Student: The target is the ABM domain-containing protein from Roridomyces roridus: MVYVVIANMYANEGADIEQQLRTKLPELARGFLETEKGTLTWIPLQDTKDPRKWTIFERYENETSFAAHATEEIQAFLIPKIDVTKLELRFYNEL

The starting nanobody, numbered sequentially like the target, is: QVQLVESGGGLVQAGGSLRLSCAASGLTSPPSGVGWFRQAPGKEREFVAAIYRGGTTNYADSVKGRFTISRDNSKNTQYLQMNSLKPEDTAVYYCAAFGFDPSGGYGFRIYWGQGTQVTVSS

All structures and binding effects here are predicted, not measured.

Assume the binder receives p.Tyr52Asp + p.Asn58Arg + p.Gly99Phe + p.Gly107Asn. Its Tyr52 rests on target Glu72, Gln75 and Ala76, Asn58 hydrogen-bonds to Ala76's backbone, and the glycines graze target Gln75 and Phe91. Is binding predicted to drop?

Tutor: Yes, it's predicted to drop sharply. No reliable pose emerges, so there are no new contacts to explain why.

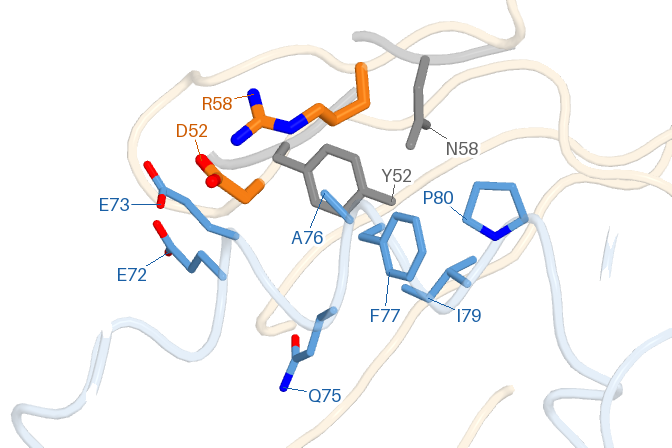
Binder edits p.Tyr52Asp + p.Asn58Arg, old side chains gray and new orange, with target residues including Glu72, Gln75 and Ala76 in blue. Each close-up shows one of several predicted models, with close polar atoms joined by dashes; the text counts only contacts that most of the models share.

Student: Would p.Tyr52Phe + p.Asn58Ala + p.Phe100Leu help or hurt the starting design? Its Phe100 touches target Ala70, Gln75 and Leu89.

Tutor: It's predicted to help, and this mutant becomes the parent for further edits. Phe52 keeps tyrosine's contacts and adds target Ile79, Ala58 sits on Ala76, and Leu100 meets target Phe66 and Leu89. Binder Thr56 gains a backbone hydrogen bond to Glu72. Nonpolar side chains plausibly suit the greasy Ala76 and Ile79, though no edit is isolated.

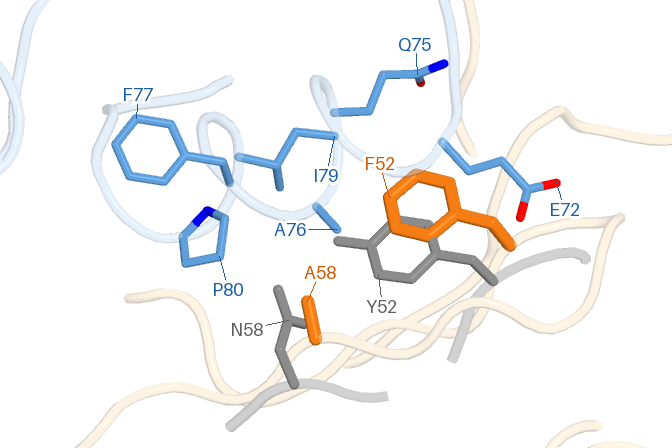
Edits p.Tyr52Phe + p.Asn58Ala beside target Gln75, Ala76 and Ile79.

Student: Binder Gly54's backbone bonds to target Glu72, Phe108 lies against target Leu87, and Ile110 grazes target Val84. With p.Gly54Thr + p.Phe108Gly + p.Ile110Gln, is the binder stronger or weaker?

Tutor: Weaker, by prediction. Thr54 adds a hydrogen bond to Glu72 and Gln110 one to Val84's backbone, but Gly108 hardly reaches Leu87. Losing the ring's hydrophobic packing may outweigh both bonds.

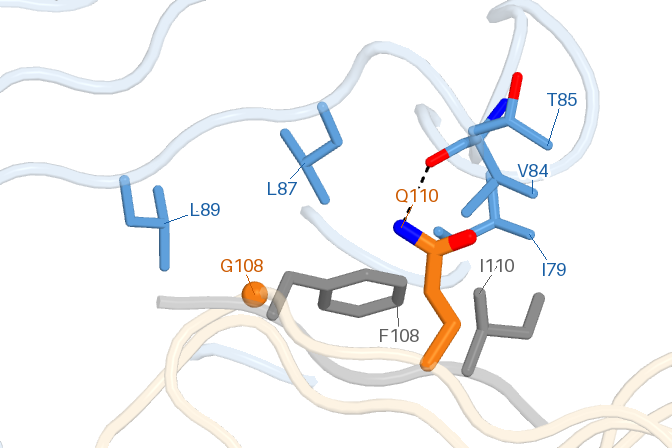
Edits p.Phe108Gly + p.Ile110Gln beside target Val84, Leu87 and Leu89.

Student: Would you expect p.Ala58Leu + p.Tyr106His + p.Gly107Ala + p.Phe108Ile to destabilise the complex? The parent's Tyr106 touches target Glu88 and pairs backbones with target Leu89.

Tutor: Yes, it's likely much destabilised. The pose shifts: His106 bonds to target Glu63, while binder Thr56 loses its packing and backbone bond with Glu72. Leu58 and Ile108 keep their partners, but their altered shapes may fit less well.

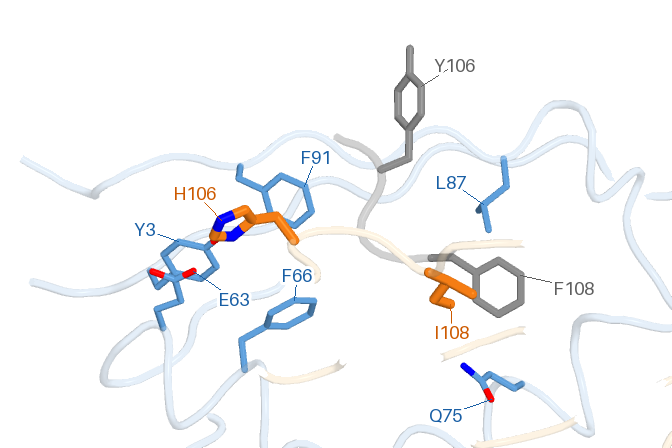
Edits p.Tyr106His + p.Phe108Ile near target Glu63 and Leu87, with the parent overlaid on the new pose.

Student: Binder Thr56 hydrogen-bonds to target Glu72 through both backbone and side chain, and Leu100 touches target Phe66 and Leu89. With p.Thr56Gln + p.Leu100Tyr, would the binder hold on more firmly?

Tutor: No, less firmly, as modelled. Gln56 retains only the backbone bond of that pair, and Tyr100 trades Leu89 for target Phe91, which binder Pro102 loses. Threonine's short side chain may place its hydroxyl just where the carboxylate can accept a bond.

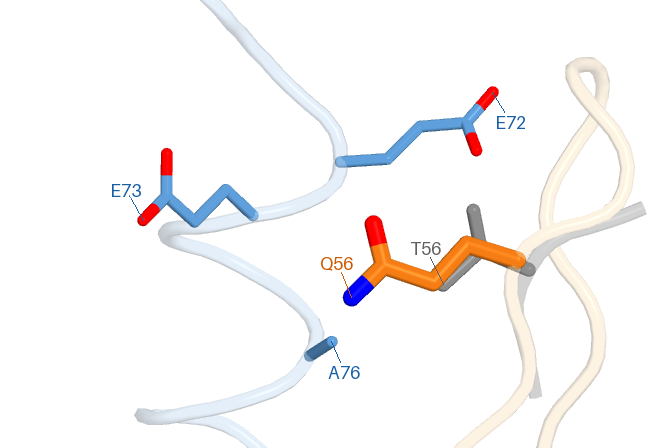
Edit p.Thr56Gln beside target Glu72 and Ala76.

Student: Assume p.Ser32His + p.Thr57Met + p.Phe98Ile. Ser32 and Thr57 skim target Gln75 and Ala76 respectively, and Phe98 leans on target Ile79. Is binding predicted to drop?

Tutor: Yes, it's predicted to drop. His32 still skims Gln75, Met57 has no lasting contact, and Ile98 keeps Ile79. Binder Tyr106 loses its hold on target Glu88 and Leu89, so the cost may be indirect.

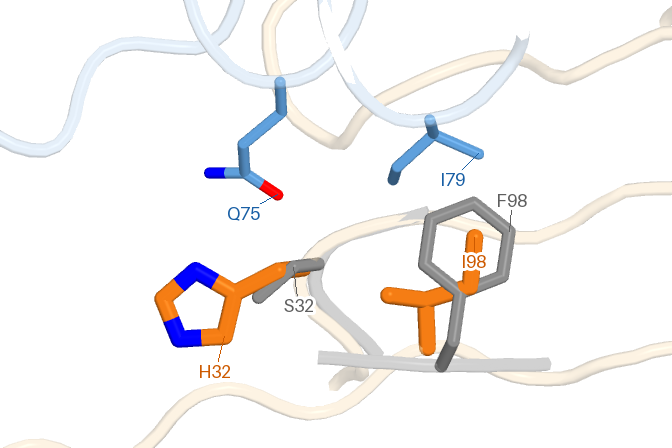
Edits p.Ser32His + p.Phe98Ile beside target Gln75 and Ile79.

Student: Would p.Ser32Tyr + p.Thr56Ile + p.Phe98Tyr help or hurt? The old residues meet target Gln75, Glu72 and Ile79, in that order.

Tutor: It's predicted to hurt badly. Tyr32 settles against Gln75, but Ile56 makes neither hydrogen bond to Glu72, and Tyr98 nearly leaves Ile79. Binder Glu44 also loses its salt bridge to target Arg52. Removing a hydroxyl beside a carboxylate while adding one beside a hydrocarbon probably mismatches both sites.

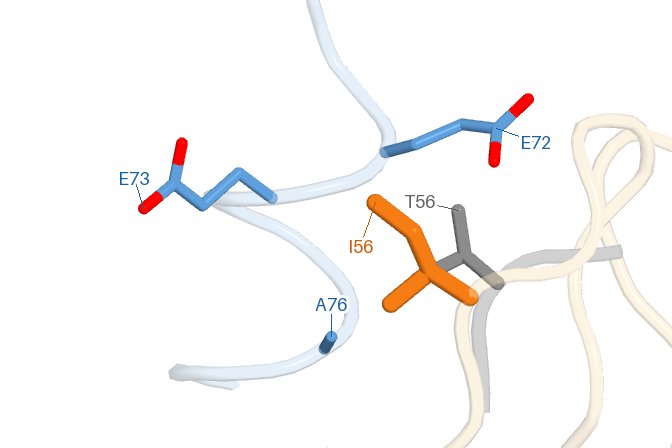
Edit p.Thr56Ile beside target Glu72 and Ala76.

Student: Binder Phe52 covers target Glu72, Gln75, Ala76 and Ile79, while Arg53 and Ile110 brush target Glu72 and Val84. Does p.Phe52Ser + p.Arg53Gly + p.Ile110Leu make a stronger or weaker binder?

Tutor: A far weaker one is predicted, with no dependable pose. I'd infer that serine is too small to replace the ring, but there are no contacts to confirm it.

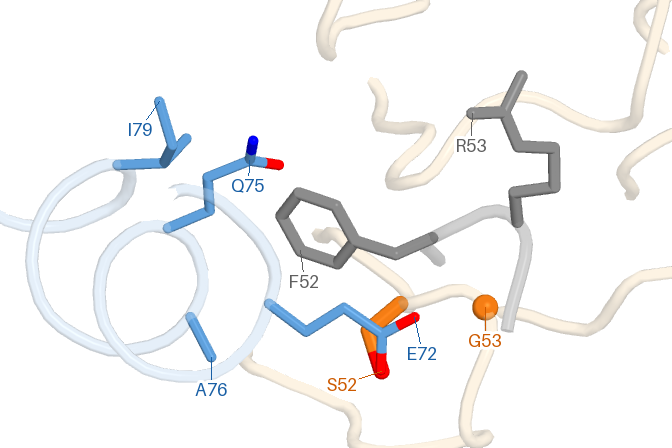
Edits p.Phe52Ser + p.Arg53Gly with target Glu72, Gln75, Ala76 and Ile79.

Student: Would p.Gly54Leu + p.Gly99Ile + p.Gly104Ser + p.Ile110Val destabilise the complex? Gly54 offers target Glu72 only its backbone, Gly99 and Gly104 lack steady contacts, and Ile110 grazes target Val84.

Tutor: No, it's likely stabilised, and this mutant becomes the parent. Leu54 keeps the backbone bond and lies against Glu72, while Val110 fits against Val84; Ile99 and Ser104 find no partner. Binder Ser32 gains a bond to Gln75, and Phe108 reaches Leu89. The added packing may outweigh the loss of binder Glu44's salt bridge and Tyr106's backbone bond.

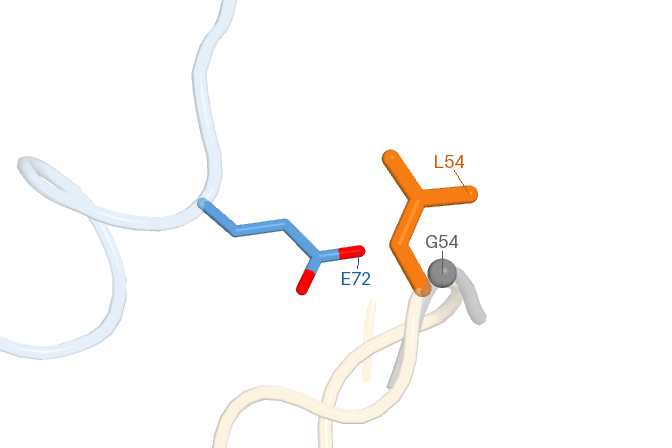
Edit p.Gly54Leu beside target Glu72.

Student: Assume p.Arg53Lys + p.Phe98Met + p.Leu100Gly + p.Gly107Lys. Arg53 brushes target Glu72, Phe98 rests on target Ile79, and the other two skim target Leu89. Is binding predicted to fall?

Tutor: Yes, a steep fall is predicted. Lys53's backbone bonds to Glu72 and Met98 keeps Ile79, but Gly100 and Lys107 lack steady contacts, and binder Pro102 loses target Phe66 and Phe91. A flexible glycine may loosen this loop, CDR3.

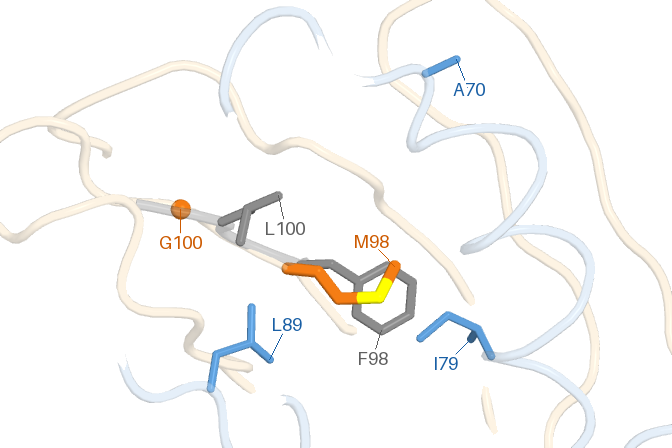
Edits p.Phe98Met + p.Leu100Gly near target Ile79 and Leu89.

Student: Would p.Tyr106Trp + p.Gly107Asp help or hurt? Both old residues graze target Leu89, and Gly107 also target Phe91.

Tutor: Neither, really, by prediction, so the parent stays. Trp106 bonds to target Glu63 and covers target Phe66, Ala67 and Phe91, while Asp107 finds no partner. Binder Pro102 loses both phenylalanines and Phe108 loses Leu89, so gains and losses seem to cancel.

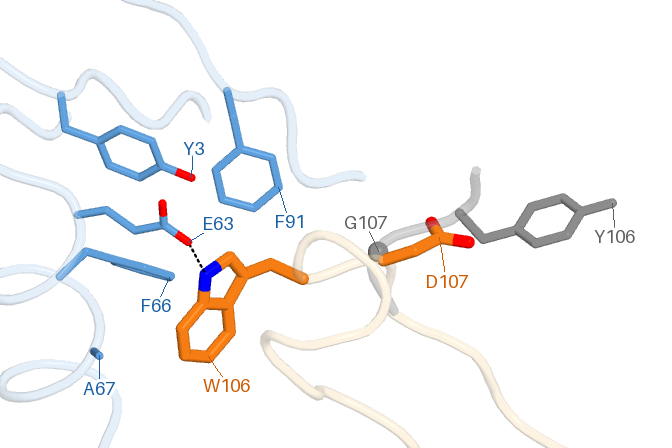
Edits p.Tyr106Trp + p.Gly107Asp near target Glu63, Phe66 and Phe91, with the parent overlaid on the new pose.

Student: With p.Phe52Lys + p.Arg53Lys + p.Thr56Lys + p.Ala58Leu, is the binder stronger or weaker? The first three old residues touch target Glu72, and Ala58 touches target Ala76.

Tutor: Much weaker, as computed. Lys52 bonds to Gln75 but gives up Ala76 and Ile79, and Lys56 loses both bonds to Glu72. None of these lysines forms a salt bridge with it, so opposite charge apparently cannot replace close fit.

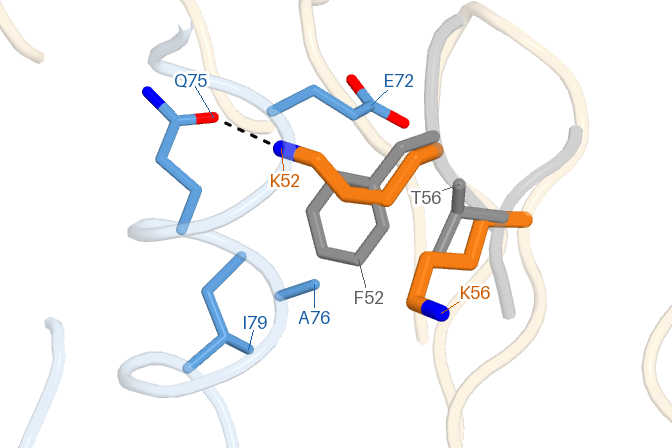
Edits p.Phe52Lys + p.Thr56Lys beside target Glu72, Gln75 and Ala76.

Student: Would you expect p.Leu54Ala + p.Phe98Leu + p.Leu100Thr to destabilise the complex? The old residues contact target Glu72, Ile79 and, faintly, Leu89.

Tutor: Yes, it's likely destabilised. Ala54 keeps the backbone bond but loses the packing against Glu72; Leu98 still meets Ile79, and Thr100 remains marginal. Shrinking three hydrophobic side chains probably buries less surface.

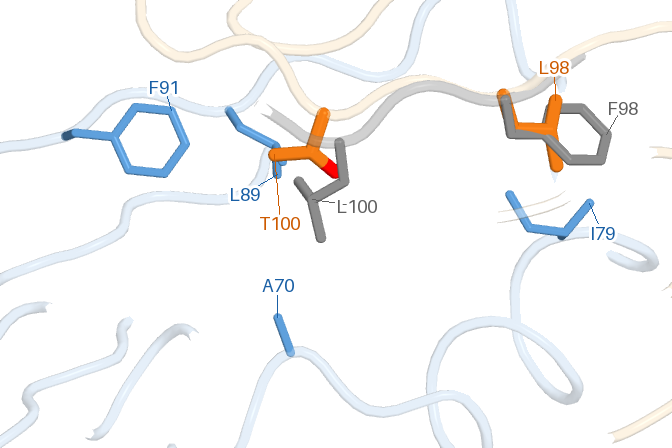
Edits p.Phe98Leu + p.Leu100Thr near target Ile79, Leu89 and Phe91.

Student: Binder Phe52 spans target Glu72 to Ile79, Arg53 brushes Glu72, and Phe108 covers target Leu87 and Leu89. Would p.Phe52Tyr + p.Arg53His + p.Phe108Tyr give a firmer hold?

Tutor: No, the predicted hold is far looser. Tyr52 bonds to Gln75's backbone but loses Ile79, which Tyr108 now touches, and His53 still brushes Glu72. Hydroxyls may be costly to bury here, though the contacts hardly explain so large a drop.

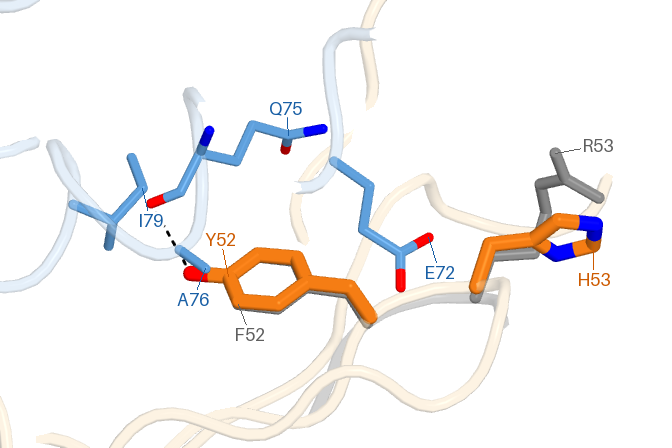
Edits p.Phe52Tyr + p.Arg53His beside target Glu72, Gln75 and Ile79.

Student: Assume p.Ser29Ile + p.Ser32Ile. Ser29 has no lasting contact, and Ser32 hydrogen-bonds to target Gln75. Is binding predicted to drop?

Tutor: No, it's predicted to rise, making this mutant the parent. Ile32 nestles against Gln75, while Ile29 stays out of contact. Packing along glutamine's side chain may be worth more than a hydrogen bond that water can also supply, though Ile29 could contribute indirectly.

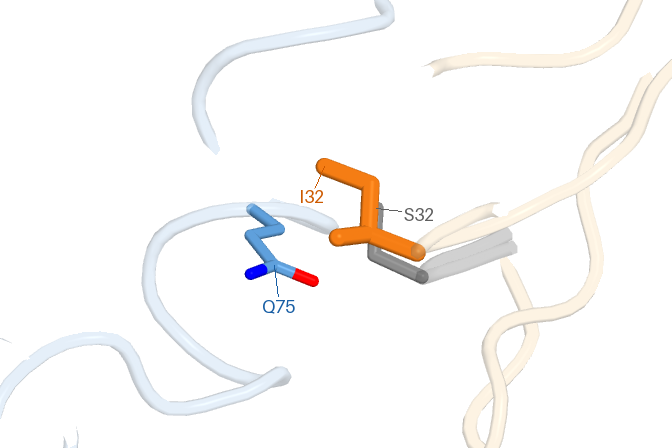
Edit p.Ser32Ile beside target Gln75.

Student: Would p.Phe52Tyr + p.Leu54Arg + p.Gly107Pro help or hurt? Phe52 and Leu54 both press on target Glu72, and Gly107 skims target Leu89 and Phe91.

Tutor: Hurt, according to the prediction. Tyr52 and Arg54 keep the old contacts, and Pro107 sits closer against Leu89 and Phe91, so contacts don't explain it. Proline might strain the loop, or the added polarity might be unwelcome.

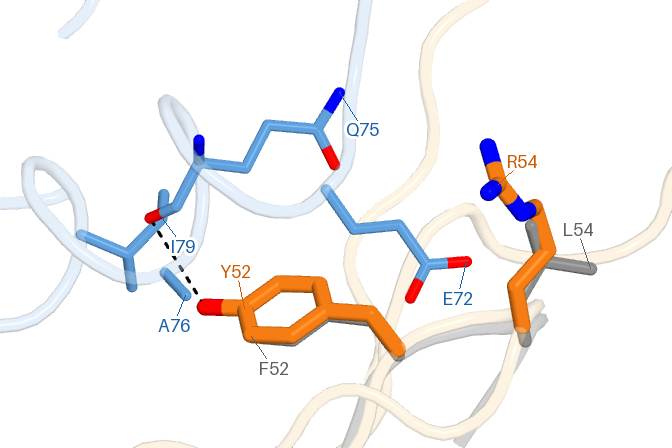
Edits p.Phe52Tyr + p.Leu54Arg beside target Glu72, Ala76 and Ile79.

Student: Does p.Thr56Asp + p.Ala58Ser + p.Phe98Leu + p.Leu100Ala give a stronger or weaker binder? The old residues meet target Glu72, Ala76, Ile79 and, lightly, the patch around Leu89.

Tutor: Far weaker, as modelled. Asp56 puts a negative charge beside Glu72, Leu98 scarcely reaches Ile79, and Ala100 loses contact. Ser58 bonds to Ala76's backbone, but repulsion and lost packing probably dominate.

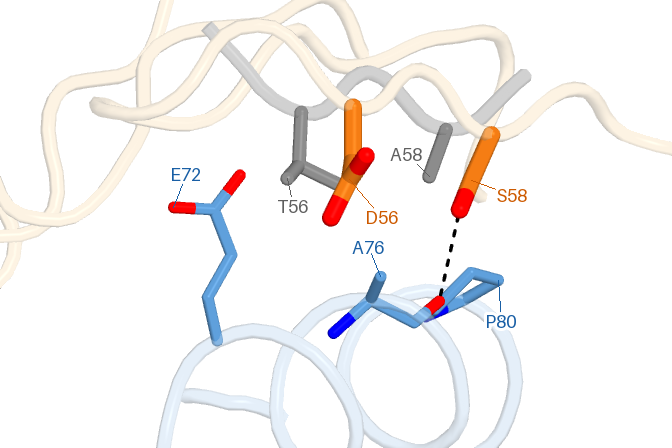
Edits p.Thr56Asp + p.Ala58Ser beside target Glu72 and Ala76.

Student: Which design is best overall?

Tutor: The current parent, predicted to bind far better than the start. It carries p.Ser29Ile + p.Ser32Ile + p.Tyr52Phe + p.Gly54Leu + p.Asn58Ala + p.Gly99Ile + p.Phe100Leu + p.Gly104Ser + p.Ile110Val.

Its sequence is: QVQLVESGGGLVQAGGSLRLSCAASGLTIPPIGVGWFRQAPGKEREFVAAIFRLGTTAYADSVKGRFTISRDNSKNTQYLQMNSLKPEDTAVYYCAAFILDPSSGYGFRVYWGQGTQVTVSS

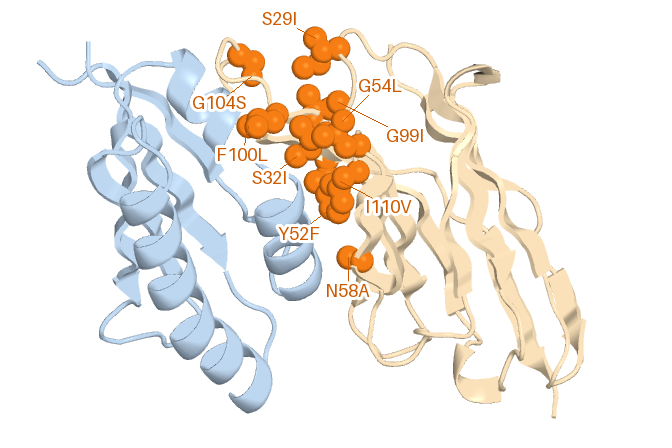
The final complex, target pale blue and binder pale orange, with side chains that differ from the start as orange spheres.

Student: What does this target want from a binder?

Tutor: Edits come in groups, so single-position preferences are inferences. Along the target's helical surface, the predictions favor binder Phe52 across Glu72, Gln75, Ala76 and Ile79, a small Ala58 against Ala76, nonpolar Ile32 against Gln75, and aromatic Phe98 against Ile79. Around target Glu72, they favor Thr56's hydroxyl, Leu54's packing and backbone hydrogen bonds from that loop.

Elsewhere they favor hydrophobic contact: binder Phe108 on target Leu87 and Leu89, Pro102 on target Phe91, and Val110 on target Val84. The unchanged framework adds Phe37 and Trp112 on Val84, and Phe47 on target Ile79 and Pro80.

They disfavor mutants with polar or charged side chains at binder position 52, any tested replacement of Thr56, Phe98 or Phe108, bulk at 58, or small residues at 100. Extra hydrogen bonds seldom improve predicted binding when packing is lost along the way.